The starting design was a helical minibinder of 65 residues, modelled against a mostly helical patch of a phosphate ABC transporter substrate-binding protein from Gammaproteobacteria.

Target sequence: MTKWLFIIALLTTSASASLVSASSSSPIVIVVGQDNPTPELSRMQVIDMYMGKYVAFPNGEIAIPIDINDDSLLRSDFYQALVGMSLARVNSYWSRIKFTGRAKPPIEKSNEQAIIDYIANTPNAIGYIRKENLTNNLKVIYQFNE

Starting binder sequence: MLTNEELDEKVFLAFIRMMAGDSEEELLALFKEYMGDEEIRRYGEENFKRFDPEHFDEFMRRLNQ

Predicted starting complex, target first:
């Protein structure tokens, strides 16, 4: 107890993680169906939708945010880019919020193709995909910085 | 001076971290960074109390130490 004076300040970290955030994967884009009139959104508007504060488009219509399943690197990368959180922390957030009954987590789809198909058939759906998988039936309304 | 939108953004981001169950030290550090402004403090307290009332009293007790 009296020997706690060796401050481990020098172990504060060598991982000066100048890890260049240029992801080795294609950039992530937020998409809606091509006929959805929503303009480009801010990052905070996307956060509001995906974290349950204001789950609606700017015109007031209810949004249906779509998530990919837990095993996807896409999901991990998305939440890291959006709110700086691991999937474990995102799951903890929803466990607490969902228990209160005040908001619902996004609906999960099994893969990117399922997200694309759902958005094509659901006018108010909003989702995220890798930009390289973008199709002519989708409109990008936000892109994370590369 | 922060606009109302900038204030709302900062408070909601702090709220997300609180509800994600980050370490108590991180939560207190975030609130100390923001709690120099009465509006930020009040907004954060109201949102935290609404979503986690059981832990609100403990959080306020620690913040006032």

All structures and effects on binding were computed, and none was tested by experiment.

The binder sat on the target mainly through its first and third helices. Along helix 1, Glu9, Phe12 and Ile16 covered a largely nonpolar surface that included the target's Met44, Ile47, Met51 and Met85, while Phe15 and Met19 lay against its Ile97. From helix 3, Tyr43 reached the target's Lys53, and Arg50 and Phe51 its Arg102. The binder's loop residues Asp22 and Asp52 formed salt bridges with the target's Arg89 and Arg96, respectively. Each round edited the best design so far, called the parent, and was compared with it.

Round 1 changed the binder's phenylalanine 12 to tyrosine. This helix 1 ring had rested against the target's Met44, Ile47, Met51 and Lys53. The variant ranked worse and was set aside. It could not be placed reliably on the target, so its contacts were unknown. Tyrosine adds only a hydroxyl, which may have been costly to bury among mostly nonpolar side chains.

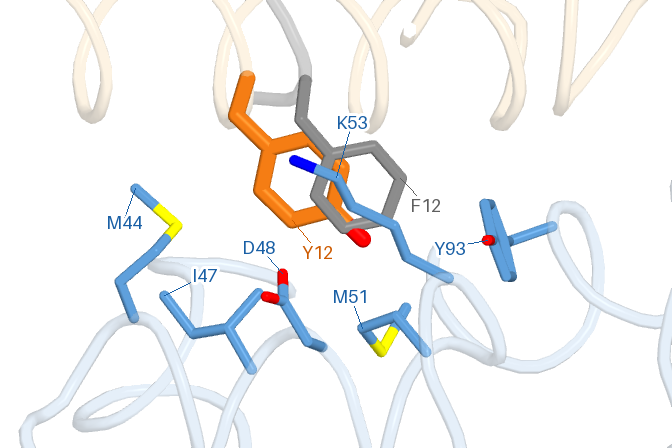
Phenylalanine 12 (gray) to tyrosine (orange), with the target's Met44, Ile47, Asp48, Met51, Lys53 and Tyr93 in blue. The close-ups each come from a single predicted structure, whose polar contacts are dashed; the text counts only contacts that most of the models share.

Round 2 changed phenylalanine 12 to aspartate, replacing the ring in the same pocket with a short acid. Computed binding went down sharply, and the parent was kept. No dependable model of the complex emerged. Aspartate probably left much of the pocket empty while bringing a charge into a site poorly able to solvate it.

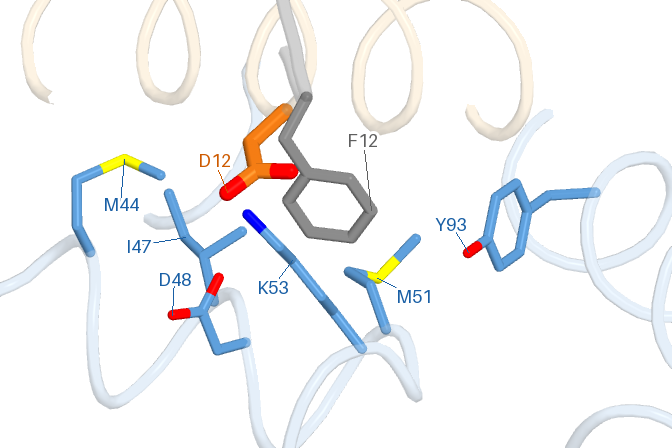
Phenylalanine 12 to aspartate, overlaid on the parent's pose, with the target's Met44, Ile47, Met51 and Lys53.

Round 3 combined two edits in helix 1, isoleucine 16 to leucine and alanine 20 to serine. Ile16 had contacted the target's Met51, Met85 and Tyr93, and Ala20 its Arg89. The pair was predicted to be deleterious and was dropped. The variant's position on the target was uncertain. Leucine's different branching may have fitted less well, or serine may have been too polar, but the two effects could not be separated.

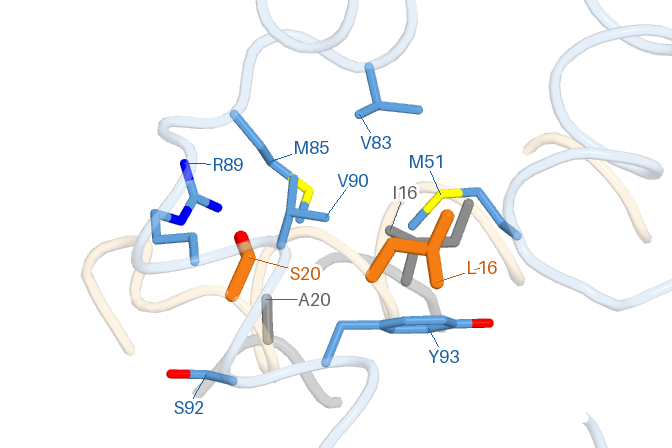
Isoleucine 16 to leucine and alanine 20 to serine, overlaid on the parent's pose, near the target's Met51, Met85, Arg89 and Tyr93.

In round 4 the edit was asparagine 64 to glycine, at a helix 4 position with no persistent target contact. It was predicted to be neutral, and the parent stayed as it was. Glycine did not engage the target either. Although it tends to loosen helices, that probably mattered little so near the end of the chain.

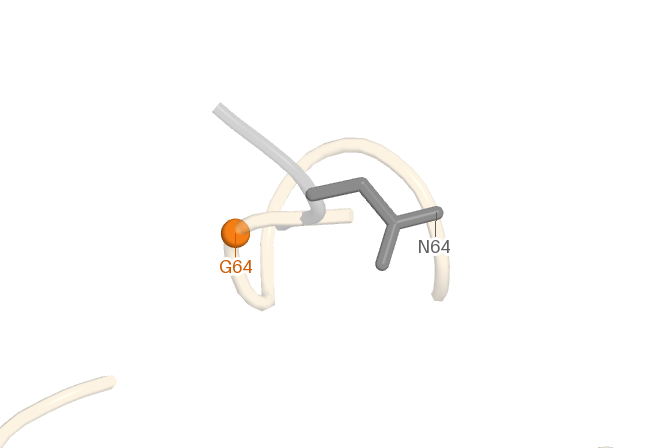
Asparagine 64 to glycine, with the parent overlaid on the variant's pose and no target residue near enough to draw.

Round 5 changed aspartate 22 to tryptophan in the loop after helix 1, where the acid had paired with the target's Arg89. The variant was inferior by the score and was not kept. Its contacts could not be assigned with confidence. Tryptophan cannot form a salt bridge, and its large ring may also have been hard to accommodate beside the arginine.

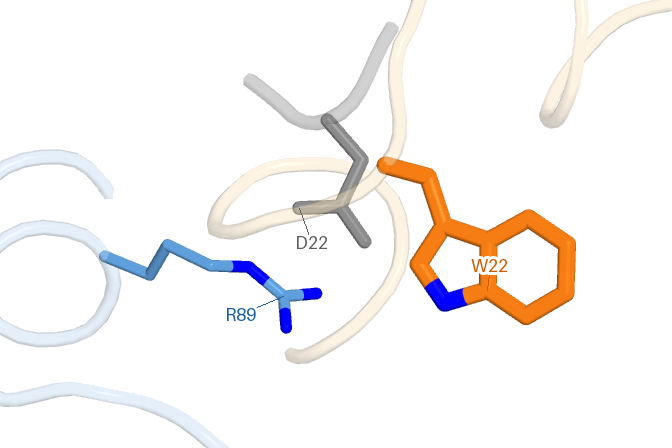
Aspartate 22 to tryptophan, overlaid on the parent's pose, beside the target's Arg89.

Round 6 changed methionine 19 to isoleucine. From helix 1, the methionine had lain against the target's Tyr93, Arg96 and Ile97. Computed binding went down, so methionine stayed. The modelling did not settle on a bound arrangement. As both residues are nonpolar, the site may have needed the reach and flexibility of an unbranched chain as well as its hydrophobicity.

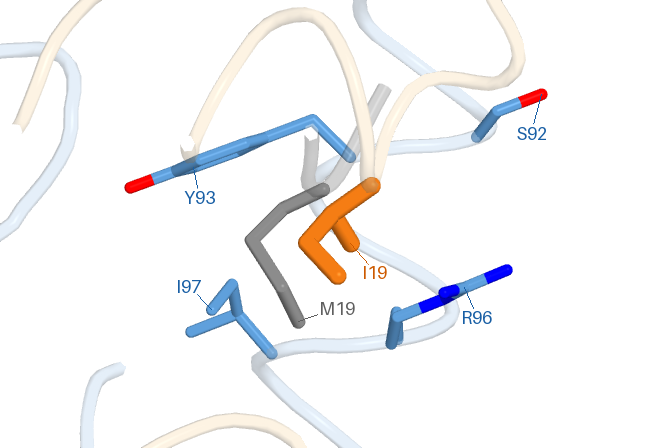
Methionine 19 to isoleucine, overlaid on the parent's pose, with the target's Ser92, Tyr93, Arg96 and Ile97.

Round 7 made two edits in helix 3, tyrosine 43 to glutamate and phenylalanine 51 to asparagine. Tyr43 had hydrogen-bonded to the target's Lys53, and Phe51 had leaned on its Ile97 and Arg102. The double variant ranked worse and was discarded. No reliable pose was obtained. Replacing both rings with smaller polar groups plausibly cost packing surface, though neither edit could be blamed individually.

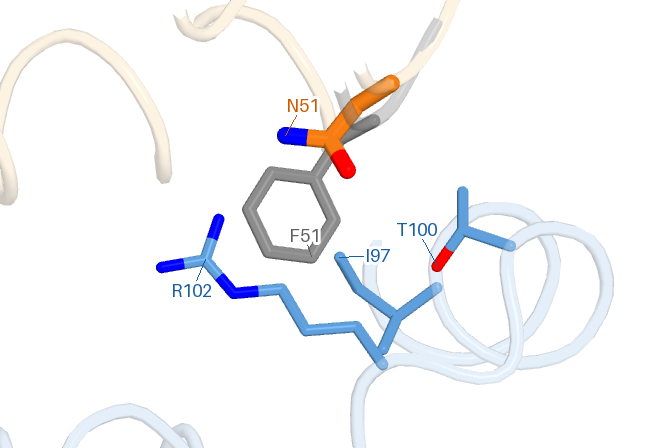
Phenylalanine 51 to asparagine, with the target's Ile97, Thr100 and Arg102.

Round 8 changed the binder's phenylalanine 12 to asparagine, at the site lined by the target's Met44, Ile47, Met51 and Lys53. The edit was predicted to be strongly harmful and was rejected. The complex was too uncertain to interpret. Because a neutral amide fared badly, as aspartate had, loss of the large nonpolar ring seemed a better explanation than charge alone. The milder penalty for tyrosine agreed with this.

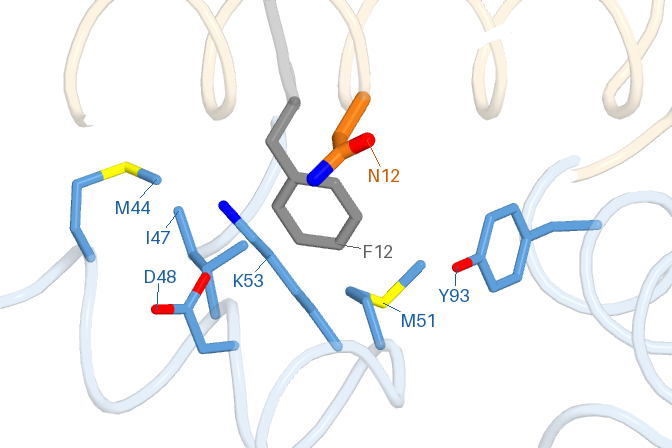
Phenylalanine 12 to asparagine, overlaid on the parent's pose, among the target's Met44, Ile47, Met51 and Lys53.

Round 9 changed aspartate 8 to lysine in helix 1, where the acid had only grazed the target's Lys53. Computed binding went up, and the variant became the parent. Lys8 made just a glancing contact with the target's Met44, but elsewhere the binder's Glu9 now met the target's Ile47, and its Tyr43 and Asn47 closed against the target's Lys53. The benefit may therefore have come from better seating of the helices more than from any direct bond.

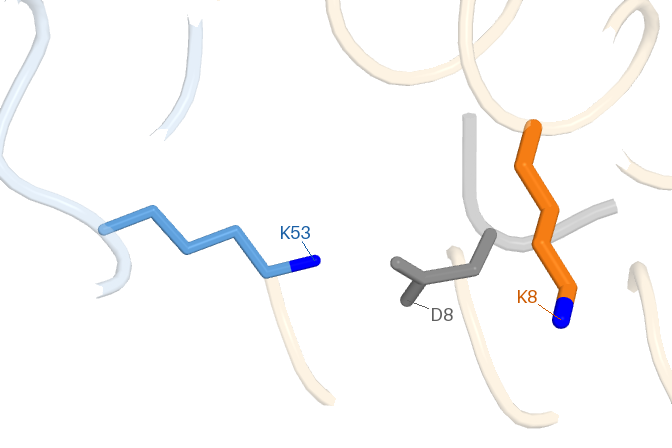
Aspartate 8 to lysine, with the target's Lys53.

In round 10 the edit was methionine 19 to aspartate, at the helix 1 position facing the target's Tyr93, Arg96 and Ile97. The variant ranked far worse and was not carried forward. It had no well-defined placement on the target. Any attraction to Arg96 apparently failed to repay the lost nonpolar contact and the cost of stripping water from a carboxylate.

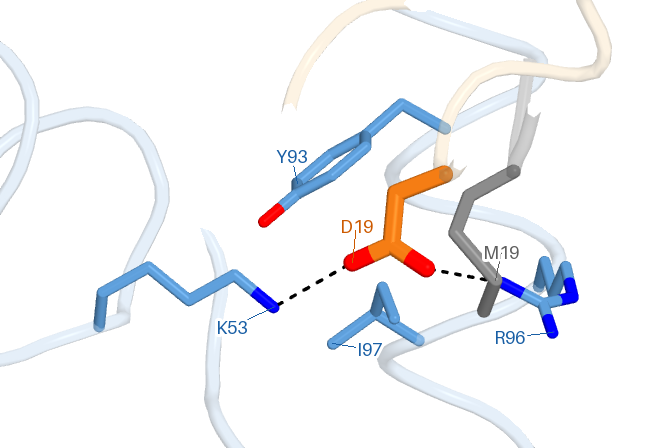
Methionine 19 to aspartate, with the target's Lys53, Tyr93, Arg96 and Ile97.

Round 11 changed arginine 50 to glutamine in helix 3. The arginine had hydrogen-bonded to the target's backbone at Gly52 and Lys53, lain against Lys53, and bonded through its own backbone to the target's Arg102. The edit was predicted to be beneficial and was adopted. Gln50 kept only the interactions with Lys53, and the binder's Asn47 no longer packed against that lysine. The contacts thus did not explain the gain, but removing a positive charge near Lys53 and Arg102 may have eased repulsion.

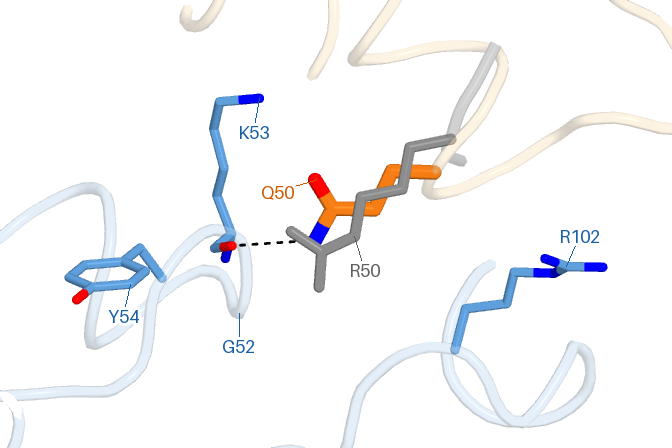
Arginine 50 to glutamine, with the target's Gly52, Lys53, Tyr54 and Arg102.

Round 12 changed methionine 35 to serine, at a binder loop position that made no lasting contact with the target. The variant was superior by the score and became the parent. Serine also stayed clear of the target, so the interface offered no explanation. A small polar residue may simply have suited the loop better.

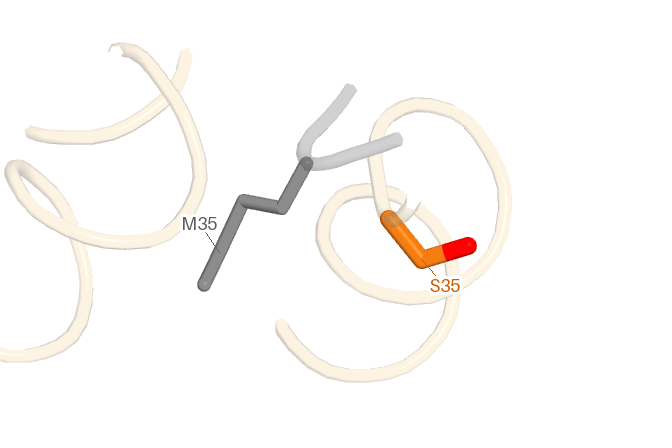
Methionine 35 to serine, with the parent overlaid on the variant's pose and no target residue close enough to show.

Round 13 paired glutamate 9 to leucine, in helix 1, with aspartate 52 to tyrosine, in the loop after helix 3. Glu9 had formed a salt bridge with the target's Arg43 and touched its Met44 and Ile47, while Asp52 had paired with its Arg96. Together the edits were predicted to be helpful, and both were kept. Leu9 only brushed the target's Arg43, Met44 and Ile47, and Tyr52 its Arg96 and Arg102. The binder's Lys8 and Tyr43 took over from Phe12 against the target's Met44, and the backbone of its Met19 gained a hydrogen bond to Arg96. A small resettling of the interface may have outweighed the lost salt bridges, but neither edit could be credited alone.

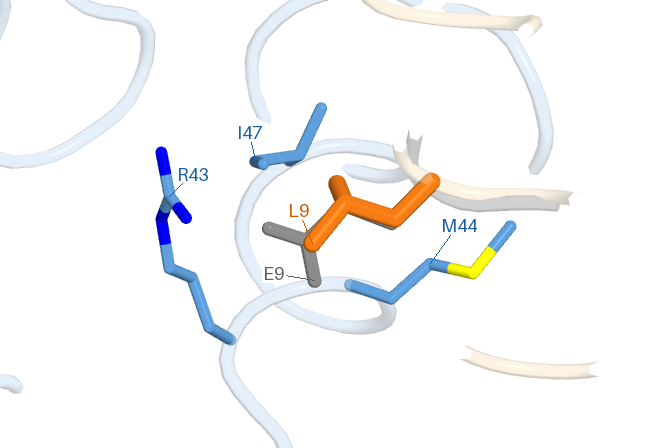
Glutamate 9 to leucine, with the target's Arg43, Met44 and Ile47.

Round 14 changed glutamine 50 to arginine, restoring the starting residue. In this parent, Gln50 had hydrogen-bonded to the target's backbone at both Gly52 and Lys53 and rested against Lys53. The reversion ranked worse, so glutamine remained. Arginine kept the Lys53 interactions but not the bond to Gly52. The binder's Tyr43 gained a hydrogen bond to Lys53 and gave way to Leu9 on the target's Met44, while Phe12 lost the target's Met51 and Met19 its backbone bond to Arg96. As in round 11, a positive charge seemed poorly suited to this basic patch.

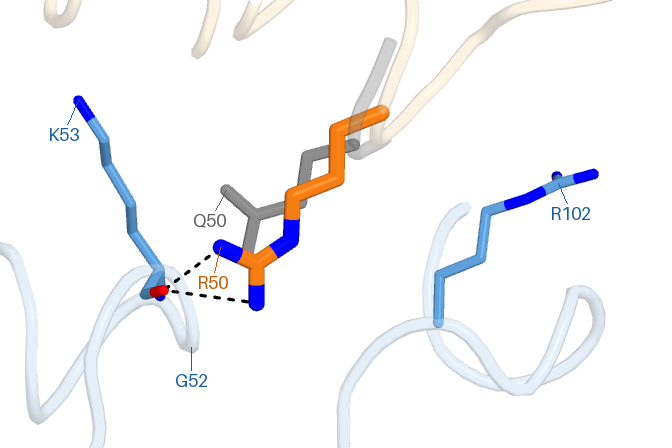
Glutamine 50 to arginine, with the target's Gly52, Lys53 and Arg102.

Round 15 changed methionine 19 to glutamate. The methionine had contacted the target's Tyr93, Arg96 and Ile97, with a bond from its backbone to Arg96. Computed binding fell steeply, and the edit was rejected. Glu19 formed a salt bridge with the target's Lys53 and a hydrogen bond with Tyr93, giving up only the packing against Arg96. Elsewhere, contacts around the target's Met44 were rearranged and the binder's Phe12 left Met51. The new polar bonds probably could not pay for burying a charge where a long nonpolar chain had fitted.

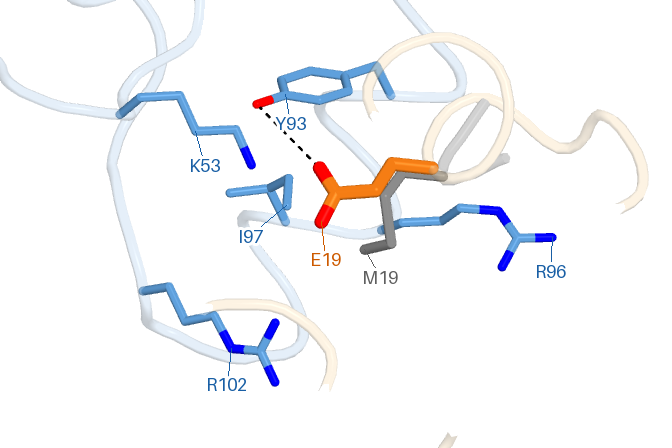
Methionine 19 to glutamate, with the target's Lys53, Tyr93, Arg96, Ile97 and Arg102.

In round 16 the edit was proline 53 to tyrosine, at the start of the binder's helix 4, where proline had sat against the target's Arg102. It was predicted to be highly deleterious and was dropped. Tyrosine scarcely reached Arg102. The binder's Gln50 lost its bond to the backbone of the target's Lys53, and Phe12 its contact with Met51, although Leu9 and Asn47 gained packing on the target. Proline's compact, rigid ring may have both fitted against the arginine and held the junction of helices 3 and 4 in shape.

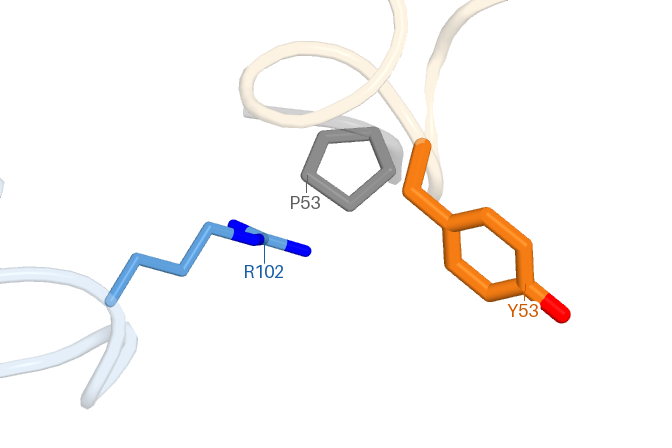
Proline 53 to tyrosine, beside the target's Arg102.

Round 17 changed glutamine 50 to tyrosine, replacing the amide that had bonded to the target's backbone at Gly52 and Lys53. The variant was inferior by the score, and the parent was retained. Tyr50 bonded instead to the backbone of the target's Arg102. The binder's Tyr43 and Asn47 gained interactions with Lys53, but Phe12, Met19 and Tyr43 suffered the same losses as in round 14. Since tyrosine is uncharged, size as well as charge appeared to matter here.

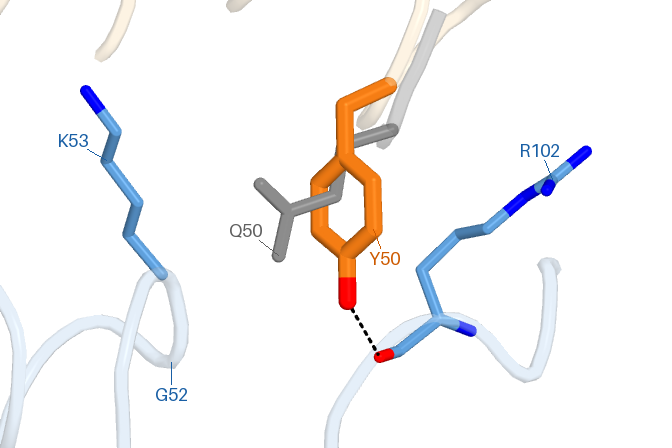
Glutamine 50 to tyrosine, with the target's Gly52, Lys53 and Arg102.

Round 18 changed glutamine 50 to tryptophan, opposite the same target loop. The edit was predicted to be harmful and was not kept. Trp50 spread over the target's Gly52, Lys53, Ile97 and Ala103 and bonded through its backbone to Arg102, but lacked glutamine's hydrogen bonds. Helix 1 gained some contacts and lost others, including those of Phe12 with the target's Met51 and of Ala20 with its Tyr93. The large ring may have gained local packing at the expense of the wider fit.

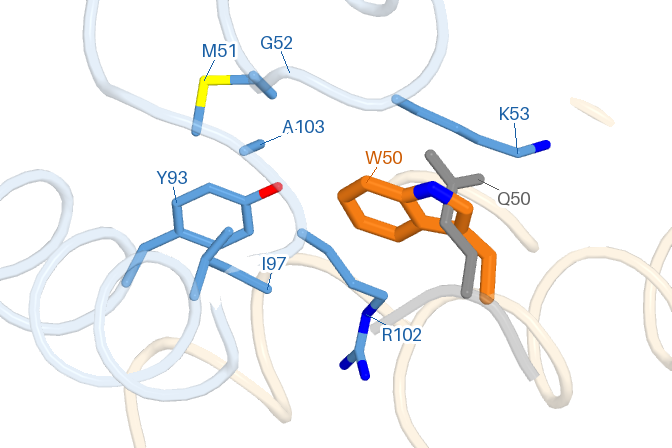
Glutamine 50 to tryptophan, with the target's Gly52, Lys53, Ile97, Arg102 and Ala103.

Round 19 changed aspartate 22 to glutamine, at the loop position that had formed a salt bridge with the target's Arg89. The variant ranked about the same, and the parent was left unchanged. Gln22 lay against Arg89 without pairing charges. The salt bridge thus seemed replaceable, which suggested that tryptophan's penalty, albeit in an earlier parent, had owed more to bulk.

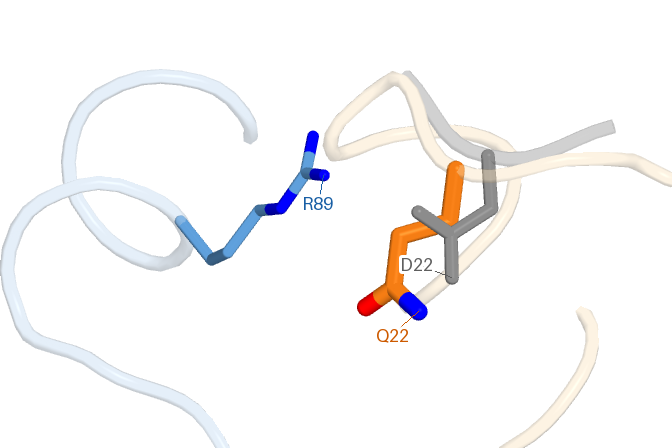
Aspartate 22 to glutamine, beside the target's Arg89.

The best design overall was the one made in round 13. It carried aspartate 8 to lysine, glutamate 9 to leucine, methionine 35 to serine, arginine 50 to glutamine and aspartate 52 to tyrosine. It ranked far better than the start, and its interface was predicted with confidence.

Final binder sequence: MLTNEELKLKVFLAFIRMMAGDSEEELLALFKEYSGDEEIRRYGEENFKQFYPEHFDEFMRRLNQ

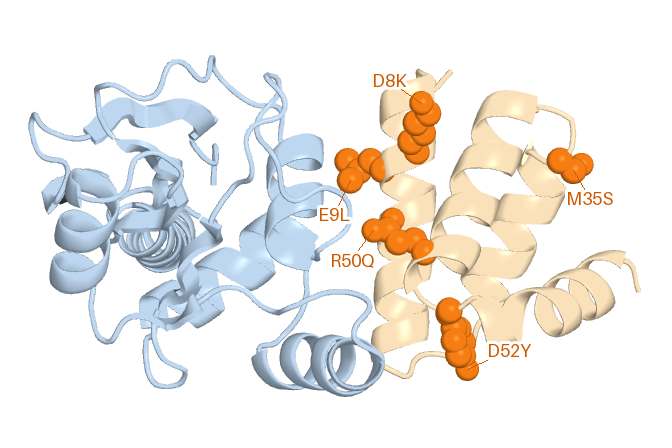
The final complex, with the target in pale blue, the binder in pale orange and the side chains that differ from the start as orange spheres.

Taken together, the predictions favored a binder with a closely fitted nonpolar face on helix 1. In the final model, Phe12 lay against the target's Ile47, Met51 and Lys53, Ile16 against its Met51, Met85 and Tyr93, and Met19 against its Tyr93, Arg96 and Ile97, with the binder's Leu13 and Ala20 extending the patch. Position 12 did best with a plain aromatic ring and position 19 with a long, flexible, nonpolar chain. The other side of the interface used the binder's Tyr43, Asn47, Gln50 and Phe51 to surround the target's Lys53, and its Phe51, Pro53 and Glu54 to hold the target's Arg102. There the predictions favored a medium-sized neutral amide at position 50 and proline at 53. Support for keeping Ile16, Ala20, Tyr43 and Phe51, and for adding Leu9 and Tyr52, came only from paired edits.

Outside this core, the predictions preferred lysine to aspartate at binder position 8 and serine to methionine at 35, and accepted aspartate or glutamine at 22. They argued against tryptophan at 22 and against arginine or large rings at 50. Most strongly disfavored were small polar residues at 12, tyrosine in place of Pro53, and acids at 19, even when the acid made a new salt bridge.